Side-chain replacements in a nanobody against SecD

The target is the preprotein translocase subunit SecD from Pseudomonadota.

Target sequence: MRAEQLLPDDQDRLDAGDTTIRKGTVGAFLINARVLTDPHASTDERARAEADVLDALPALRALGLFDVLDVRDRALRAWLDAH

Starting nanobody, numbered sequentially along the chain: EVQLVESGGGVVQPGGSLRLSCAASGFTLGYRSMYWYRQAAGIERELIAYIDIFGNINYVDSVKGRFTISRDNSENTMYLQMNSLRAEDTGLYYCARPAPRGERRGPGFDGNLHWGQGTLVTVSS

Modelled complex:
Amino acid sequence: MRAEQLLPDDQDRLDAGDTTIRKGTVGAFLINARVLTDPHASTDERARAEADVLDALPALRALGLFDVLDVRDRALRAWLDAH
Amino acid sequence: EVQLVESGGGVVQPGGSLRLSCAASGFTLGYRSMYWYRQAAGIERELIAYIDIFGNINYVDSVKGRFTISRDNSENTMYLQMNSLRAEDTGLYYCARPAPRGERRGPGFDGNLHWGQGTLVTVSS
């Protein structure tokens, strides 16, 4: 399956059961995860990234991301699993 | 509903001590980054201490060695132990956490933090 077959260019979301998954959800998670593990990120950047990751967890789980992939950073993985 | 309630403020003499509490409800405090800010009259709120998502504790230089942040997960409460208080420590003390995504988009919240109501600390002779 190609990316445009999953989400055509004129659509920005798909439904997986009762969960809506927005285009770019995995990309946004990767950006936010890098902020959370970056020792040079500001407290404001970290606070935003923390909230955004937690908000996205239902969609990431509905995609099955963590059924196929693990977060390499042990502290971040443990924190995600606690939620 | 997410709530943060500060308490333990009061009037103390220079060199005195106070312990502030930040009681949390609607979320589990031990899994979130948590912040202490203060605001003196006519000045913007300033960050003084925080615990990050990994549990690392950080202080600004002006309070380092005098203030100690801690938390009790069984009471879902964060504390700020303030020792060797000075007149310049006078102000309104707030705890904060990252704002829920809905609150950042909703009326009445700006920026990335959800705040308590504050507790007043007065250091005077």

All structures and binding outcomes here are computed by a model, and none is measured.

The binder's Phe54, in CDR2, rests against the target's Ala75 and Leu76. What is the likely effect of F54Y?

Result: A predicted loss in binding, so the starting design remains the baseline. The model cannot place this variant reliably, which leaves the cost of the added hydroxyl unexplained.

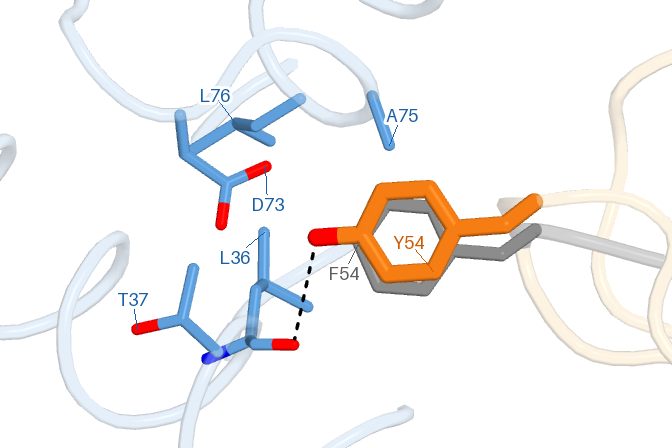
F54Y near target Ala75 and Leu76, with the old side chain gray, the new one orange and target residues blue. In every panel, a dashed line is a polar contact in that particular model; a bond that most other predictions lack is treated as absent in the text.

In CDR3, the binder's Arg104 forms a salt bridge with target Asp52. Does R104W retain less affinity than the baseline?

Result: No, predicted affinity is about the same, and Arg104 stays. The tryptophan lies against target Ala47 and Arg48, and binder Pro107 gains a backbone hydrogen bond to Arg48. These gains may simply offset the lost salt bridge.

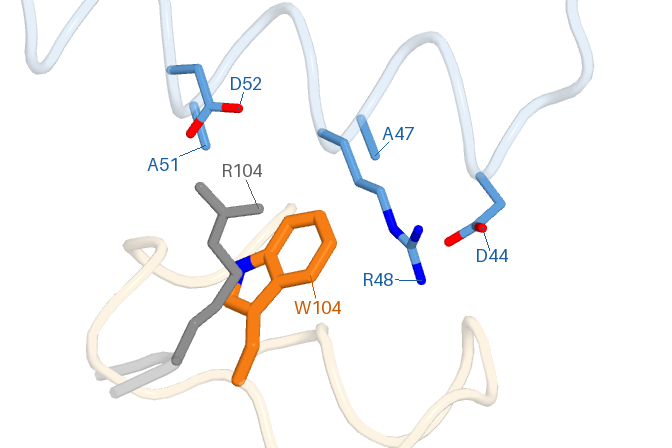
R104W with target Ala47, Arg48 and Asp52.

The binder's Asn112, also in CDR3, hydrogen-bonds to target Asp44 and touches Arg48. Is N112L worse at binding than the baseline?

Result: No, it is predicted to be far better and becomes the baseline. Leu112 sits against target Ala47 and Arg48. Elsewhere, binder Leu47 meets target Thr43, binder Pro100 meets target Leu54, and binder Arg101 makes a backbone hydrogen bond to target Asp55. The Arg104 salt bridge goes, as does the packing of binder Arg32 against target Glu50. A nonpolar side chain probably suits the alanine methyl and the arginine's hydrocarbon stem better than an amide does.

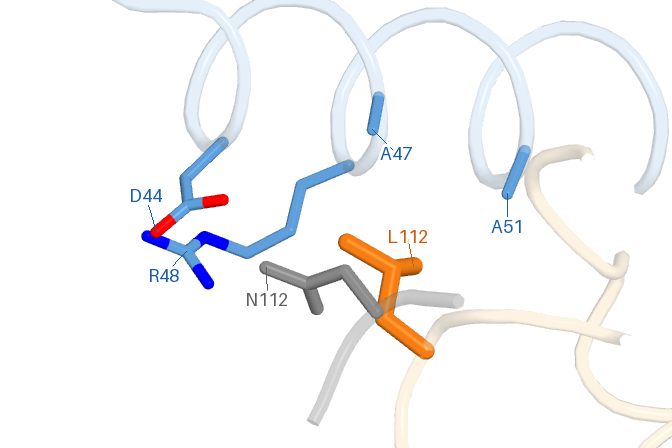
N112L with target Asp44, Ala47 and Arg48.

Pro98, early in the binder's CDR3, contacts target Ala47 and Glu50. What does P98M do to binding?

Result: It greatly impairs predicted binding and is dropped. No dependable pose emerges, but a long, flexible side chain may fit poorly where a compact ring braces the loop.

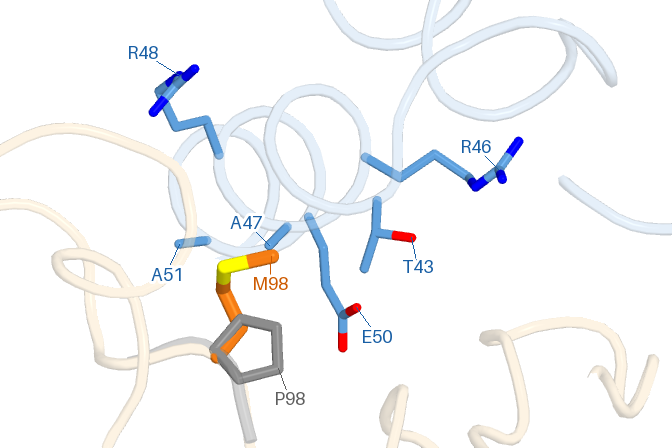
P98M laid onto the baseline's pose, with target Ala47 and Glu50.

The binder's Ser33, in CDR1, hydrogen-bonds to target Glu50 through both backbone and side chain. What is the likely effect of S33L?

Result: A large predicted loss, so serine stays. The bound arrangement is uncertain, though leucine lacks the hydroxyl that bonds to the glutamate and may also be too bulky.

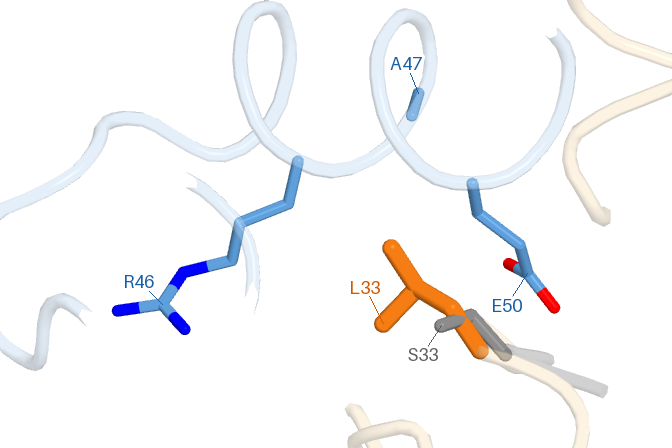
S33L with target Arg46, Ala47 and Glu50.

Ile53, in the binder's CDR2, nestles among target Leu36, Glu50 and Trp79. Does I53L retain less affinity than the baseline?

Result: Yes, it is predicted to retain less and is set aside. Leucine still reaches Leu36 and Trp79 but loses Glu50. Since the two side chains are isomers, the position of the branch probably matters.

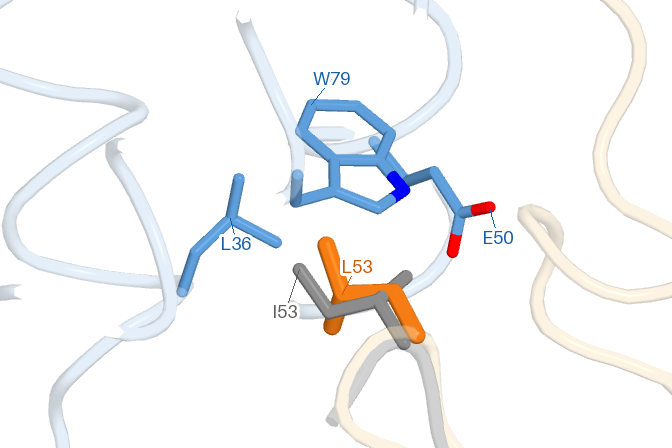
I53L with target Leu36, Glu50 and Trp79.

The binder's Pro100, in CDR3, touches target Leu54. Is P100L worse at binding than the baseline?

Result: No, it is modelled as better, and the baseline is now N112L/P100L. Leu100 spans target Ala51, Leu54 and Asp55, and binder Arg101 settles against Asp55, although binder Leu112 slips off target Ala47. Leucine's longer reach seems to cover more of this helix face.

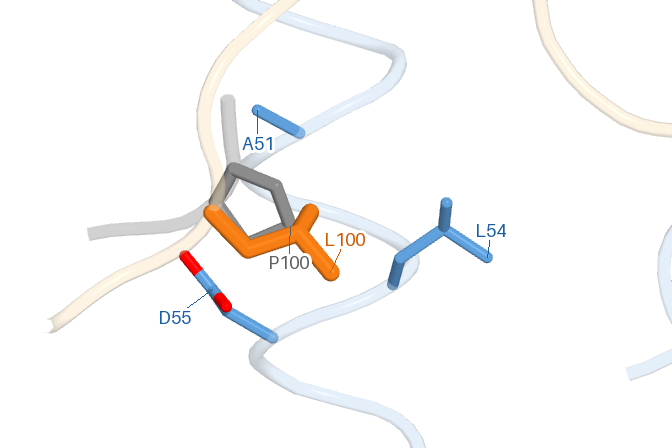
P100L with target Ala51, Leu54 and Asp55.

With the binder's Leu100 now lying across target Ala51, Leu54 and Asp55, what does L100F do to binding?

Result: It sharply impairs computed binding, so leucine is kept. The ring holds on to Ala51 and Leu54, but neither it nor binder Arg101 packs against Asp55. Contacts from binder Tyr50 to target Thr43 and from binder Leu112 to target Ala47 do not compensate. A broad, rigid ring may be a poor shape for this surface.

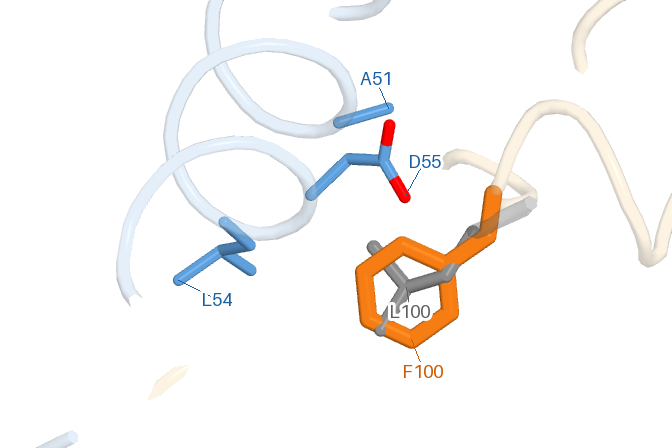
L100F with target Ala51, Leu54 and Asp55.

The binder's Pro98 still sits against target Ala47 and Glu50. What is the likely effect of P98F?

Result: A large loss in expected binding, and proline stays. As with methionine, the model finds no trustworthy placement. Added bulk or the loss of proline's backbone constraint could be responsible.

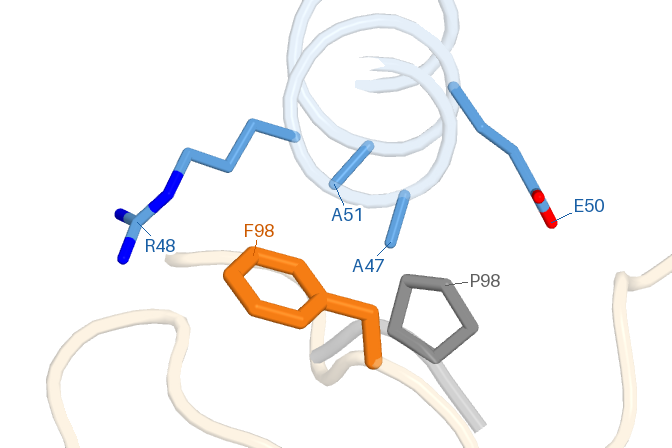
P98F with target Ala47, Glu50 and Ala51.

The binder's Ile53 touches target Leu36, Glu50 and Trp79, and valine is a carbon shorter. Does I53V retain less affinity than the baseline?

Result: No, predicted affinity is comparable, and the baseline keeps isoleucine. Valine gives up Leu36 but holds Glu50 and Trp79. Unlike leucine, it shares isoleucine's branch next to the backbone, which may count for more than reaching Leu36.

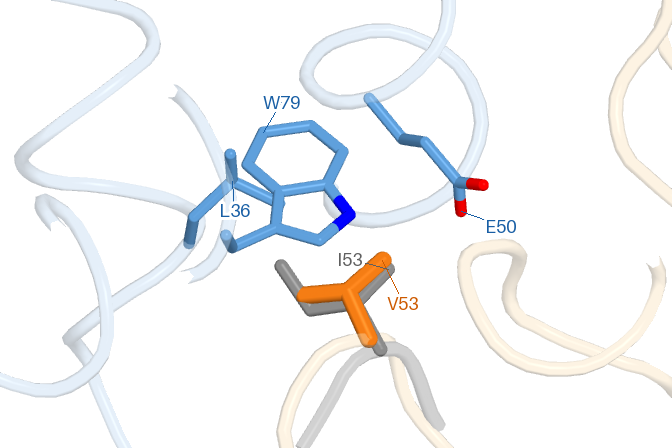
I53V with target Leu36, Glu50 and Trp79.

The replacement I53N puts an amide where the binder's isoleucine meets those same target residues. Is this variant worse at binding than the baseline?

Result: Yes, it is predicted to be worse and is not kept. Asn53 hydrogen-bonds to target Arg46 and touches Trp79, but leaves Leu36 and Glu50. Among other shifts, binder Asp52 gains a salt bridge to Arg46, while binder Tyr35 and Pro98 lose target Thr43 and Glu50, respectively. The new polar bonds apparently do not repay the lost packing.

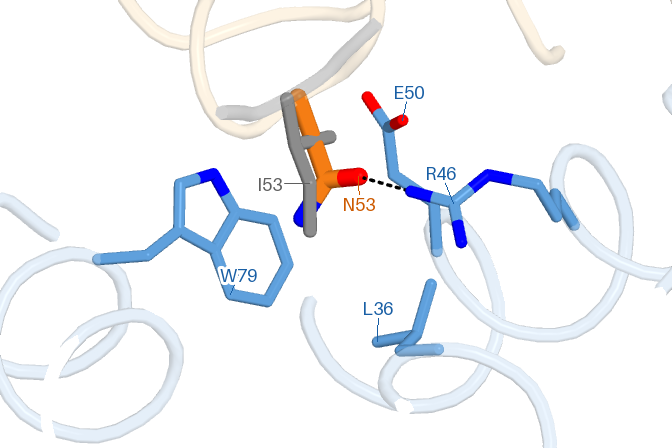
I53N with target Leu36, Arg46, Glu50 and Trp79.

Back in CDR1, the binder's Ser33 is hydrogen-bonded to target Glu50. What does S33H do to binding?

Result: It severely impairs predicted binding and is discarded. Yet histidine keeps the hydrogen bonds and presses against target Arg46 and Glu50, while binder Tyr31, Arg32 and Tyr50 gain contacts. The contacts do not explain the loss, though crowding by the ring is possible.

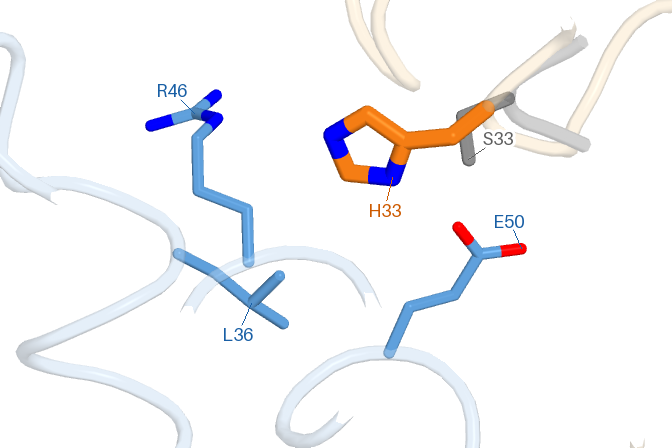
S33H with target Leu36, Arg46 and Glu50.

Asparagine offers an amide in place of the hydroxyl that links binder Ser33 to target Glu50. What is the likely effect of S33N?

Result: A large computed loss, leaving the baseline unchanged. There is no reliable structure to inspect, but being polar appears insufficient at this position.

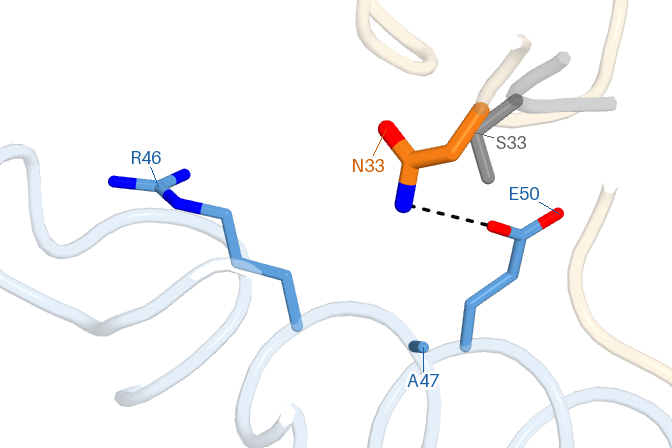
S33N with target Arg46, Ala47 and Glu50.

The replacement S33D puts a carboxylate where the binder's serine bonds to target Glu50. Does it retain less affinity than the baseline?

Result: Yes, predicted affinity falls, and serine stays. Asp33 keeps the backbone hydrogen bond and forms a salt bridge with target Arg46, but brings its negative charge close to Glu50. Binder Leu100 also loses target Asp55. Repulsion probably contributes, while the salt bridge may explain why the loss is milder than with leucine, histidine or asparagine.

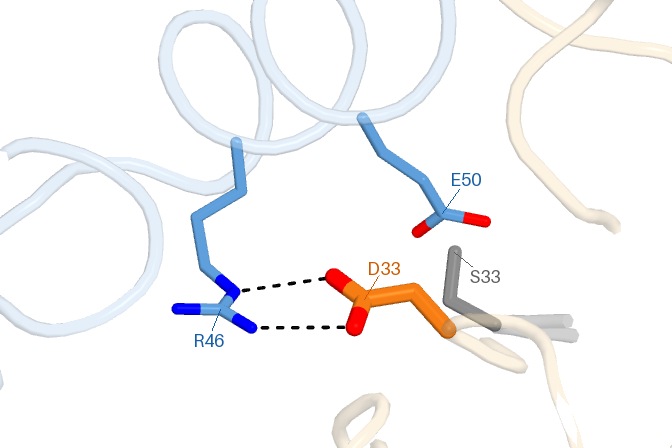
S33D with target Arg46 and Glu50.

The ring of the binder's Phe54 lies on target Ala75 and Leu76. Is F54L worse at binding than the baseline?

Result: Yes, it is predicted to be far worse, so phenylalanine remains. Leucine touches both residues and target Thr37 too, while binder Tyr31 loses its backbone hydrogen bond to target His83. The local contacts do not account for so large a drop, but together with F54Y it suggests a preference for an unsubstituted aromatic ring.

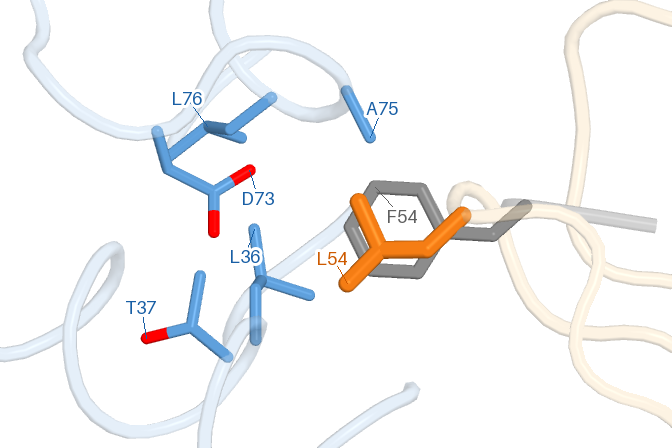
F54L with target Thr37, Ala75 and Leu76.

The binder's Leu113, in CDR3, makes no consistent contact with the target. What does L113Y do to binding?

Result: It enhances predicted binding and joins the baseline. Tyr113 reaches target Ala47, and binder Leu112 regains its own contact there. The larger side chain probably extends the interface and may steady its neighbor.

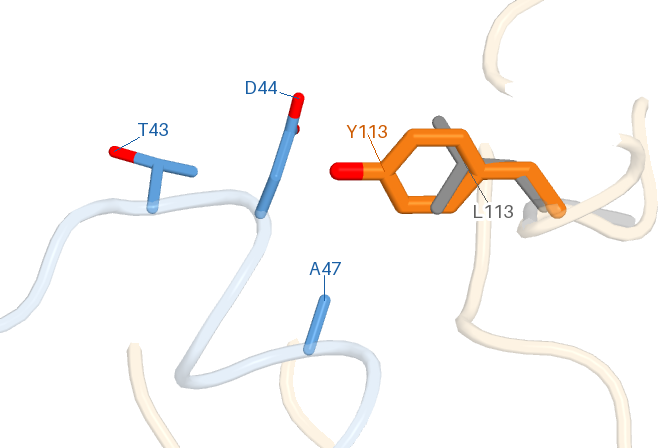
L113Y with target Thr43, Asp44 and Ala47.

The best design overall is P100L/N112L/L113Y, which has a confidently modelled interface and is predicted to bind far better than the start.

Final sequence: EVQLVESGGGVVQPGGSLRLSCAASGFTLGYRSMYWYRQAAGIERELIAYIDIFGNINYVDSVKGRFTISRDNSENTMYLQMNSLRAEDTGLYYCARPALRGERRGPGFDGLYHWGQGTLVTVSS

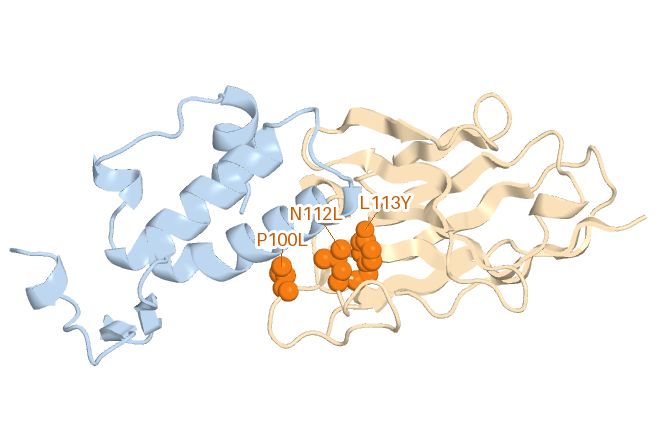
The whole final complex, with the target pale blue, the binder pale orange and side chains that differ from the start as orange spheres.

So what does this target want from a binder? In CDR3, the predictions favor nonpolar coverage of the target helix running from Asp44 to Asp55. Leucine at binder position 112 brings the largest gain and lies against target Asp44, Ala47 and Arg48. Leucine at 100 covers target Ala51, Leu54 and Asp55, while tyrosine at 113 and proline at 98 meet target Ala47.

In the other loops, they favor a small serine at 33 to hydrogen-bond with target Glu50, isoleucine or valine at 53 against target Glu50 and Trp79, and phenylalanine at 54 on target Ala75 and Leu76. Binder Tyr31, Arg32, Tyr35, Leu47 and Arg101 also line the modelled interface, though no variant tests them.

The predictions disfavor larger or acidic side chains at 33, leucine or asparagine at 53, tyrosine or leucine at 54, bulky replacements for Pro98, and phenylalanine at 100. Several of these add contacts and still lose predicted affinity, so the fit of a side chain appears to matter more than how much it touches.